Scientist: What surface does this nanobody cover on its target, the ATP-dependent Clp protease proteolytic subunit from Plantago? Both chains are numbered sequentially.

The target: MPVGVPQLSFQIPGTTEDEDDKKNRLSHQRFLFVGDDIDPESANHAVGLITIYGIENKEEIIHCYINSNGGSAIGGLAIFASVTTGIAPVHTICVGTAISMASFILSGGVSTKRLAFPHARVMIHQPVSSYLDGDLGISALDLKQILSIRASVIYGYHATTKQPPWIIAIDLERDVFMTPEEAVAYGIVDVVGFKIEI

The starting nanobody: QVQLQESGGGVVGPGGSLRLACAFSGRPSRYFYIAWFRQTPGEERDFVAAILISDGATSYGDFVEGRFTITRDNAKNTVNLQMNFLKPEDTADYYCAAVQTPIGFRRKEYWGQGTQVTVSS

Predicted structure:
């Protein structure tokens, strides 16, 4: 289930509206909300929405609002892939917090179209650290997969922020919240404000 | 302003060890990495290793393969690069740099003069 899709007026079948009203409502419905924990269900739903919106209109911007502390690494990677390589451009917007995989997704929006609200907080943090918090035996195979996920996150951030991979690797080990201005300086977002000029 | 001076370069046989030191002054803020890069003629500088002064977090270039260790000595304002199991491919000029973290207000880099490492058979 995609988190935070508002229950706006979904009047699609059997409508009496004229075509201009339909277009306006469909245009206003080109958004999704990534909130709370990212899990397989919410990730699949978010991927599905991004895909459907892209098929419907590959040229119109999709608005992805984010207020999340992260969650599933695989789920987050799936959303990130949809955001960065999908059919339509995606405008990512941090409205509250974007931590760990949520920050990663935030960085994947279309260049110039990544925004943080003025009171937002952003933190990069490796998702593997959350799952491994120091107390479990891990097989060699499990470790290989975890390191592969970490590498994907490092090189993903390299691509979206233009920071060298070695800087990202060090910074993923730190629990430092960024202000919106620091997130711009890091390259996670492009703009601080309440809207992006379209 | 940060000033950097490298030392410890030289000539060593294959499989040998060298210890490079980077002495810095001007007290880089907690927002600086001290990093080692190397350069062979005609090529861009390659990242070798870095350490964040504030908490000691480290990163290494892929080619290091566990052979090098970066450490800090805050009392002496130095960062050391222990290089073991050296190969001829490690022959290069090695540079120390102080690099401000991306969240700093101004992005600044300071570079040392370099020290030559030669690994010859």
């Amino acid at each position: 289930m995609p988190v935070g899709v508002p229950q706006l007026s979904f009047q699609i079948p059997g409508t009496t509206e004229d075509e201009d009203d339909k277009k306006n409502r469909l245009s206003h419905q080109r958004f999704l909300f990534v909130g709370d924990d990212i899990d397989p269900e919410s990730a699949n739903h978010a991927v599905g929405l991004i895909t459907i919106y892209g098929i419907e209109n590959k040229e119109e911007i999709i608005h992805c609002y984010i207020n999340s502390n992260g969650g599933s690494a695989i789920g987050g990677l799936a959303i990130f892939a949809s955001v960065t390589t999908g059919i339509a451009p995606v405008h990512t917007i941090c409205v509250g917090t974007a931590i760990s995989m949520a920050s990663f997704i935030l960085s994947g929006g279309v260049s110039t179209k990544r925004l943080a609200f003025p009171h937002a907080r952003v933190m990069i943090h490796q998702p593997v650290s959350s799952y491994l918090d120091g107390d479990l035996g891990i097989s060699a195979l499990d470790l290989k997969q975890i390191l592969s996920i970490r590498a994907s996150v490092i090189y993903g951030y390299h691509a979206t922020t233009k920071q060298p991979p070695w800087i990202i690797a060090i910074d993923l080990e730190r629990d430092v919240f960024m202000t919106p201005e620091e997130a711009v300086a890091y390259g996670i977002v492009d703009v601080v404000g309440f809207k992006i000029e379209i | 302003q940060v000033q950097l001076q490298e030392s410890g370069g030289g000539v060593v046989g294959p499989g040998g060890s060298l210890r490079l030191a980077c002495a810095f002054s001007g007290r880089p803020s907690r927002y600086f990495y001290i990093a080692w890069f190397r350069q062979t003629p005609g090529e861009e500088r390659d990242f070798v290793a870095a350490i964040l002064i504030s908490d000691g977090a480290t990163s290494y270039g892929d080619f290091v393969e566990g052979r090098f260790t970066i450490t800090r000595d805050n009392a002496k304002n130095t960062v050391n690069l222990q290089m073991n199991f050296l190969k001829p491919e490690d022959t290069a000029d090695y540079y120390c740099a102080a690099v401000q973290t991306p969240i700093g207000f101004r992005r600044k880099e300071y570079w040392g003069q370099g020290t030559q490492v030669t690994v010859s058979s």

Colleague: It covers a helical patch and adjoining loops, including the target's W166, I167, I170, D171 and R174. All structures and binding effects here are a model's reasonable guesses, computed rather than measured.

Scientist: Our first step is D55E, in the binder's CDR2. Might that variant bind more poorly?

Colleague: No; predicted binding is similar, so the parent sequence, our best so far, stays. Both acids form a salt bridge with the target's R174. The longer glutamate also packs against it, without evident benefit.

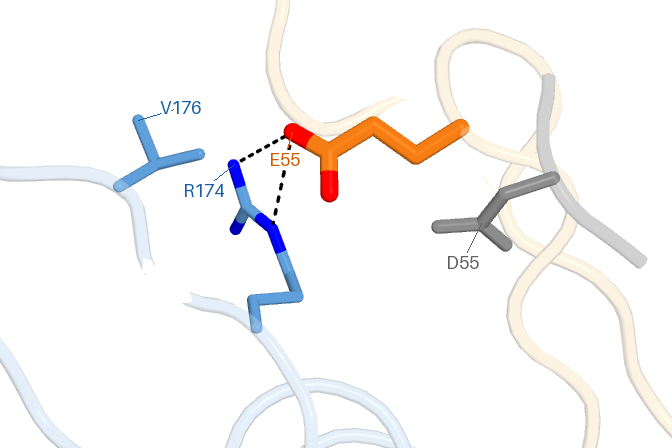
D55E near the target's R174 and V176, with the old side chain gray, the new one orange and target residues blue. Here and below, any dashes link polar atoms that lie close in one sampled model; some don't hold up in repeat predictions, and the text doesn't count them.

Scientist: How would Y33W, in CDR1, change the interaction?

Colleague: It is expected to weaken it greatly. Tyrosine rests against the target's W166, I167 and I170 and hydrogen-bonds to D171. Tryptophan yields no reliable pose, perhaps because it is bulkier and lacks that hydroxyl.

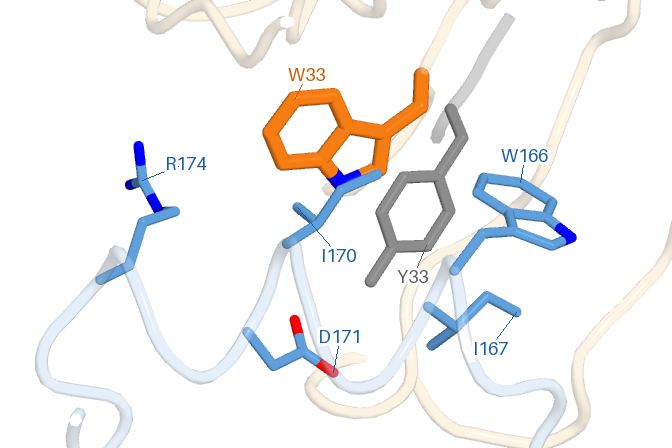
Y33W beside the target's W166, I167, I170, D171 and R174.

Scientist: What happens to binding with T58V, in CDR2?

Colleague: It likely stays put, and we keep threonine. Both residues only graze the target's I170, so trading a hydroxyl for a methyl probably matters little.

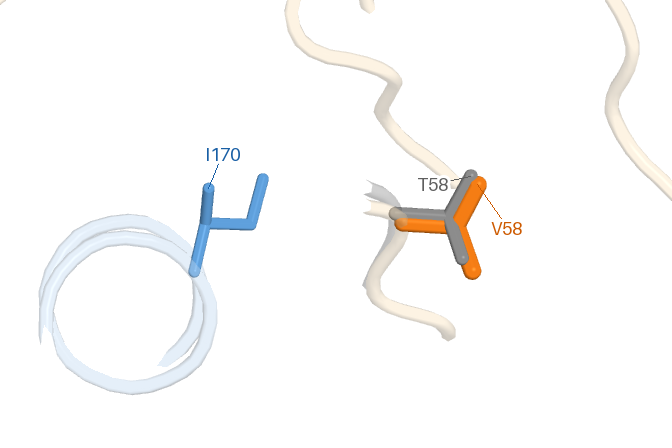
T58V near the target's I170.

Scientist: Does V99R, in CDR3, bind more tightly than the parent sequence?

Colleague: No, less tightly, by prediction. Valine lies against the target's W166, whereas the arginine variant cannot be placed with confidence. A long, charged side chain may fit poorly in that nonpolar contact.

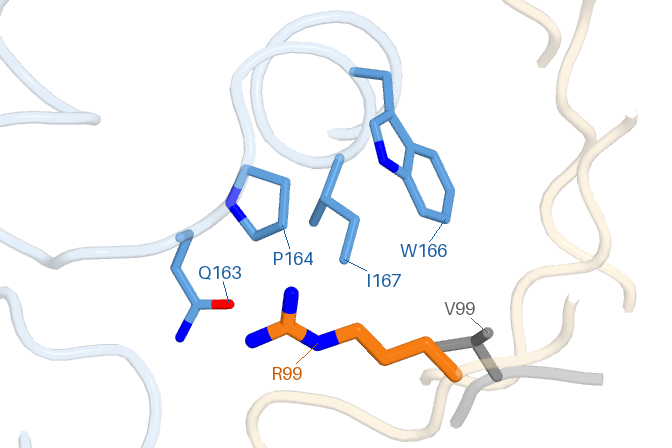
V99R with the target's Q163, P164, W166 and I167.

Scientist: And does A57I, in CDR2, tighten binding?

Colleague: Yes, the model has it binding more tightly, and it becomes the parent sequence. Alanine hardly reaches the target's I170, while isoleucine packs against I170 and E173. That added reach seems to outweigh lost CDR3 contacts with the target's Q163 and Y186.

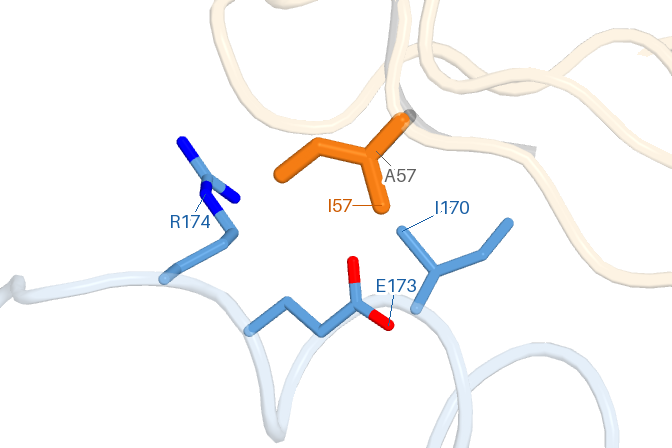
A57I beside the target's I170, E173 and R174.

Scientist: Should L52M, also in CDR2, go into affinity maturation?

Colleague: No; it is predicted to undermine binding. Leucine touches the target's I170 and R174, but methionine keeps only R174, although the binder's P102 regains the target's Y186. Leucine's branched shape may fill this space better.

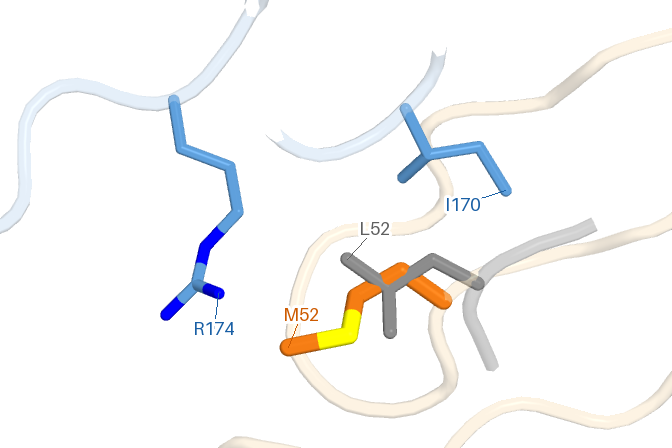
L52M beside the target's I170 and R174.

Scientist: Might I57K be expected to bind more poorly?

Colleague: No; computed binding is similar, and isoleucine stays. Lysine gives up the target's I170 but still lies against E173, so the I170 contact appears dispensable at this position.

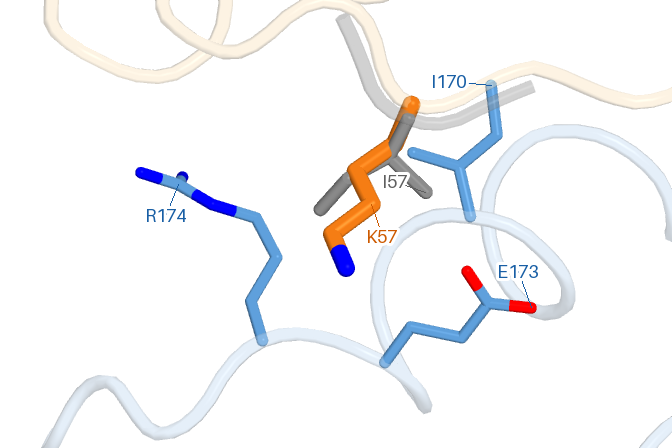
I57K with the target's I170, E173 and R174.

Scientist: How would Y31N, in CDR1, affect the interaction?

Colleague: It is predicted to strengthen it, so we carry it forward. Tyrosine merely brushes the target's R174 and V176, and asparagine makes no steady contact, so the benefit looks indirect. In CDR3, T101 gains a hydrogen bond to the target's R174 and P102 settles against Q163 and I167, while I103 leaves E182.

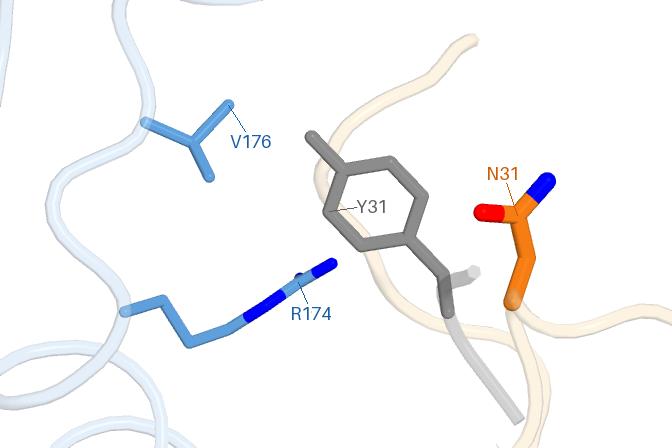
Y31N near the target's R174 and V176.

Scientist: What happens with T101I, in CDR3?

Colleague: Binding likely falls sharply. Threonine hydrogen-bonds to the target's R174, which isoleucine, lacking a hydroxyl, only skims. The binder's P102 also loses Q163, though its R107 picks up I167. A polar group seems better suited beside this arginine.

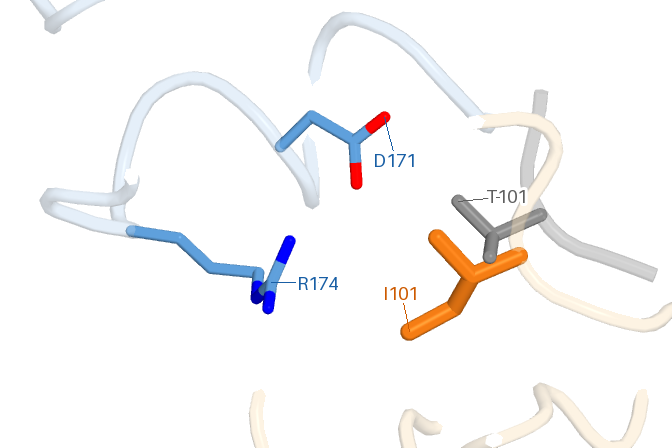
T101I near the target's D171 and R174.

Scientist: Does Y33D bind more tightly than the parent sequence?

Colleague: No, far less tightly in the prediction, with no trustworthy pose. Aspartate probably cannot replace the ring's packing on the target's W166, I167 and I170, and it would bring negative charge toward D171, tyrosine's hydrogen-bond partner.

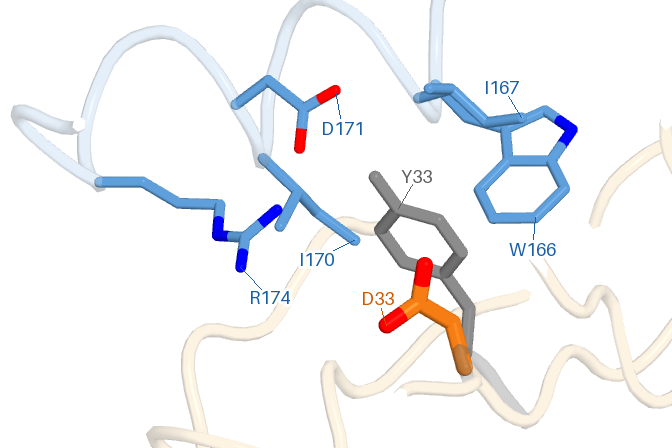
Y33D laid onto the parent's pose, with the target's W166, I167, I170, D171 and R174.

Scientist: Is L52Q a tighter binder than the parent sequence?

Colleague: No; modelled binding is weaker. Glutamine still touches the target's I170 and R174. CDR1 gains polar bonds to R174 and E182, while CDR3 loses its hold on R174, Q163 and I167. The contacts don't settle the cause, but this and methionine both suggest a preference for a branched hydrocarbon.

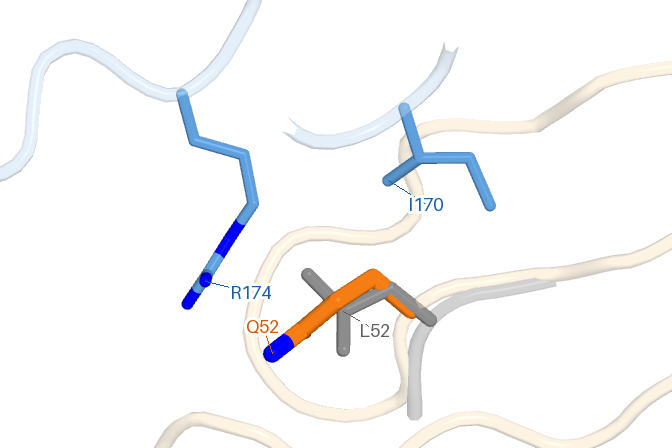
L52Q beside the target's I170 and R174.

Scientist: Should Y33S go into affinity maturation?

Colleague: No; it is expected to hurt binding. Serine keeps the target's W166 but loses I167, I170 and the hydrogen bond to D171. CDR3 also drops contacts with the target's R174 and M178. A hydroxyl apparently needs the ring to supply reach and packing.

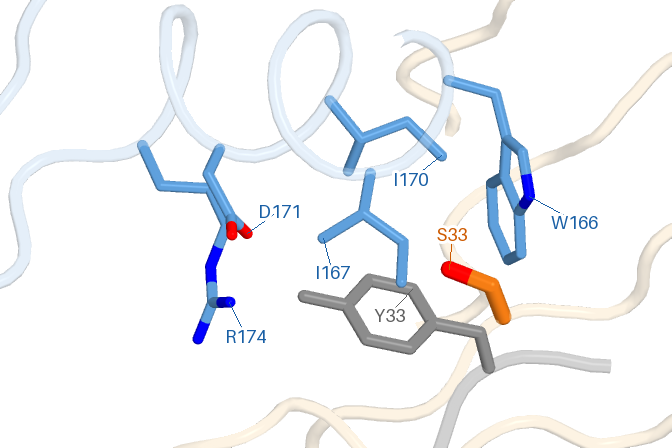
Y33S with the target's W166, I167, I170, D171 and R174.

Scientist: Might D55E bind more poorly in the current parent sequence, which carries A57I and Y31N?

Colleague: No; the prediction is better binding, and the mutation is kept. The salt bridge to the target's R174 persists, and the binder's N31, Y33 and R30 backbone now hydrogen-bond to that arginine. T101 loses its bond there, and Y33 and P102 leave the target's I167. Glutamate may hold R174 where CDR1 can reach it. Since the same mutation was neutral earlier, its value seems to depend on its neighbors.

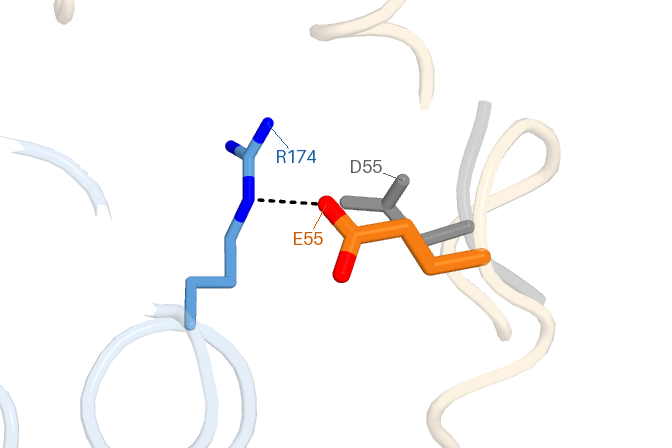
D55E beside the target's R174.

Scientist: How would I57R change the interaction?

Colleague: The model says it would weaken it, so isoleucine remains. Isoleucine now packs on the target's I170, E173 and R174. Arginine touches only E173, adding a salt bridge and a hydrogen bond to its backbone. Those may not repay the lost packing, though lysine's earlier neutral result leaves the cause uncertain.

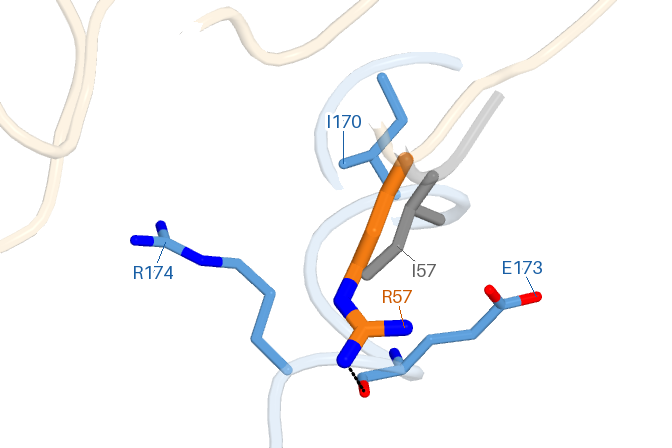
I57R beside the target's I170, E173 and R174.

Scientist: What happens to binding with A50L, in CDR2?

Colleague: It likely drops steeply. Alanine's methyl sits against the target's W166, and the leucine variant has no dependable pose. There is probably no room for the larger side chain.

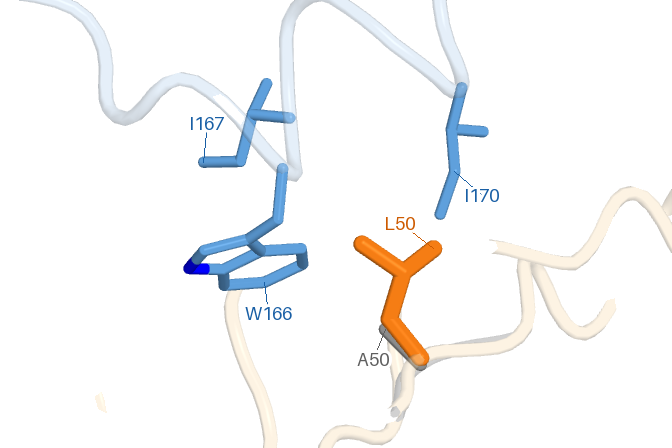
A50L laid onto the parent's pose, with the target's W166, I167 and I170.

Scientist: Which design comes out best overall?

Colleague: The one with Y31N, D55E and A57I, which has a confidently modelled interface and is predicted to bind far better than the start.

Its sequence: QVQLQESGGGVVGPGGSLRLACAFSGRPSRNFYIAWFRQTPGEERDFVAAILISEGITSYGDFVEGRFTITRDNAKNTVNLQMNFLKPEDTADYYCAAVQTPIGFRRKEYWGQGTQVTVSS

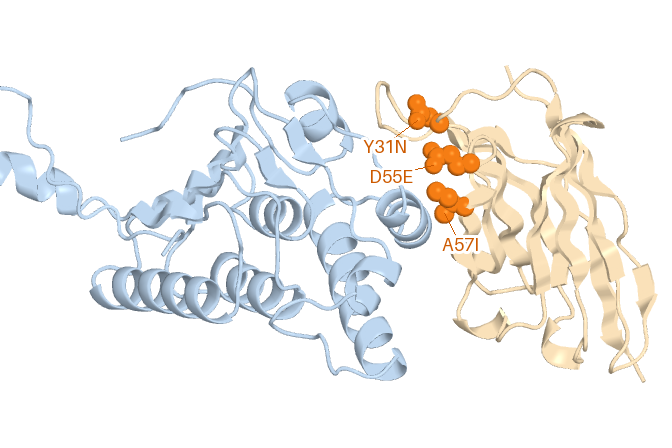
The final complex, with the target pale blue, the binder pale orange and the mutated side chains as orange spheres.

Scientist: So what does this target want from a binder?

Colleague: The predictions favor a close, largely nonpolar fit around the target's W166, made by the binder's Y33, A35, F37, F47, A50 and V99. Position 33 prefers tyrosine, which also covers I170 and hydrogen-bonds to D171. Leucine at 52 and isoleucine at 57 pack across the target's I170 and R174, although lysine was tolerated at 57.

The target's R174 favors polar partners: glutamate at the binder's 55, together with hydrogen bonds from CDR1, where asparagine at 31 does better than tyrosine. The binder's P102 and I103 complete the interface against the target's Y186.

The predictions argue against replacing Y33, adding bulk at 50, putting arginine at 57 or 99, using methionine or glutamine at 52, or making 101 nonpolar.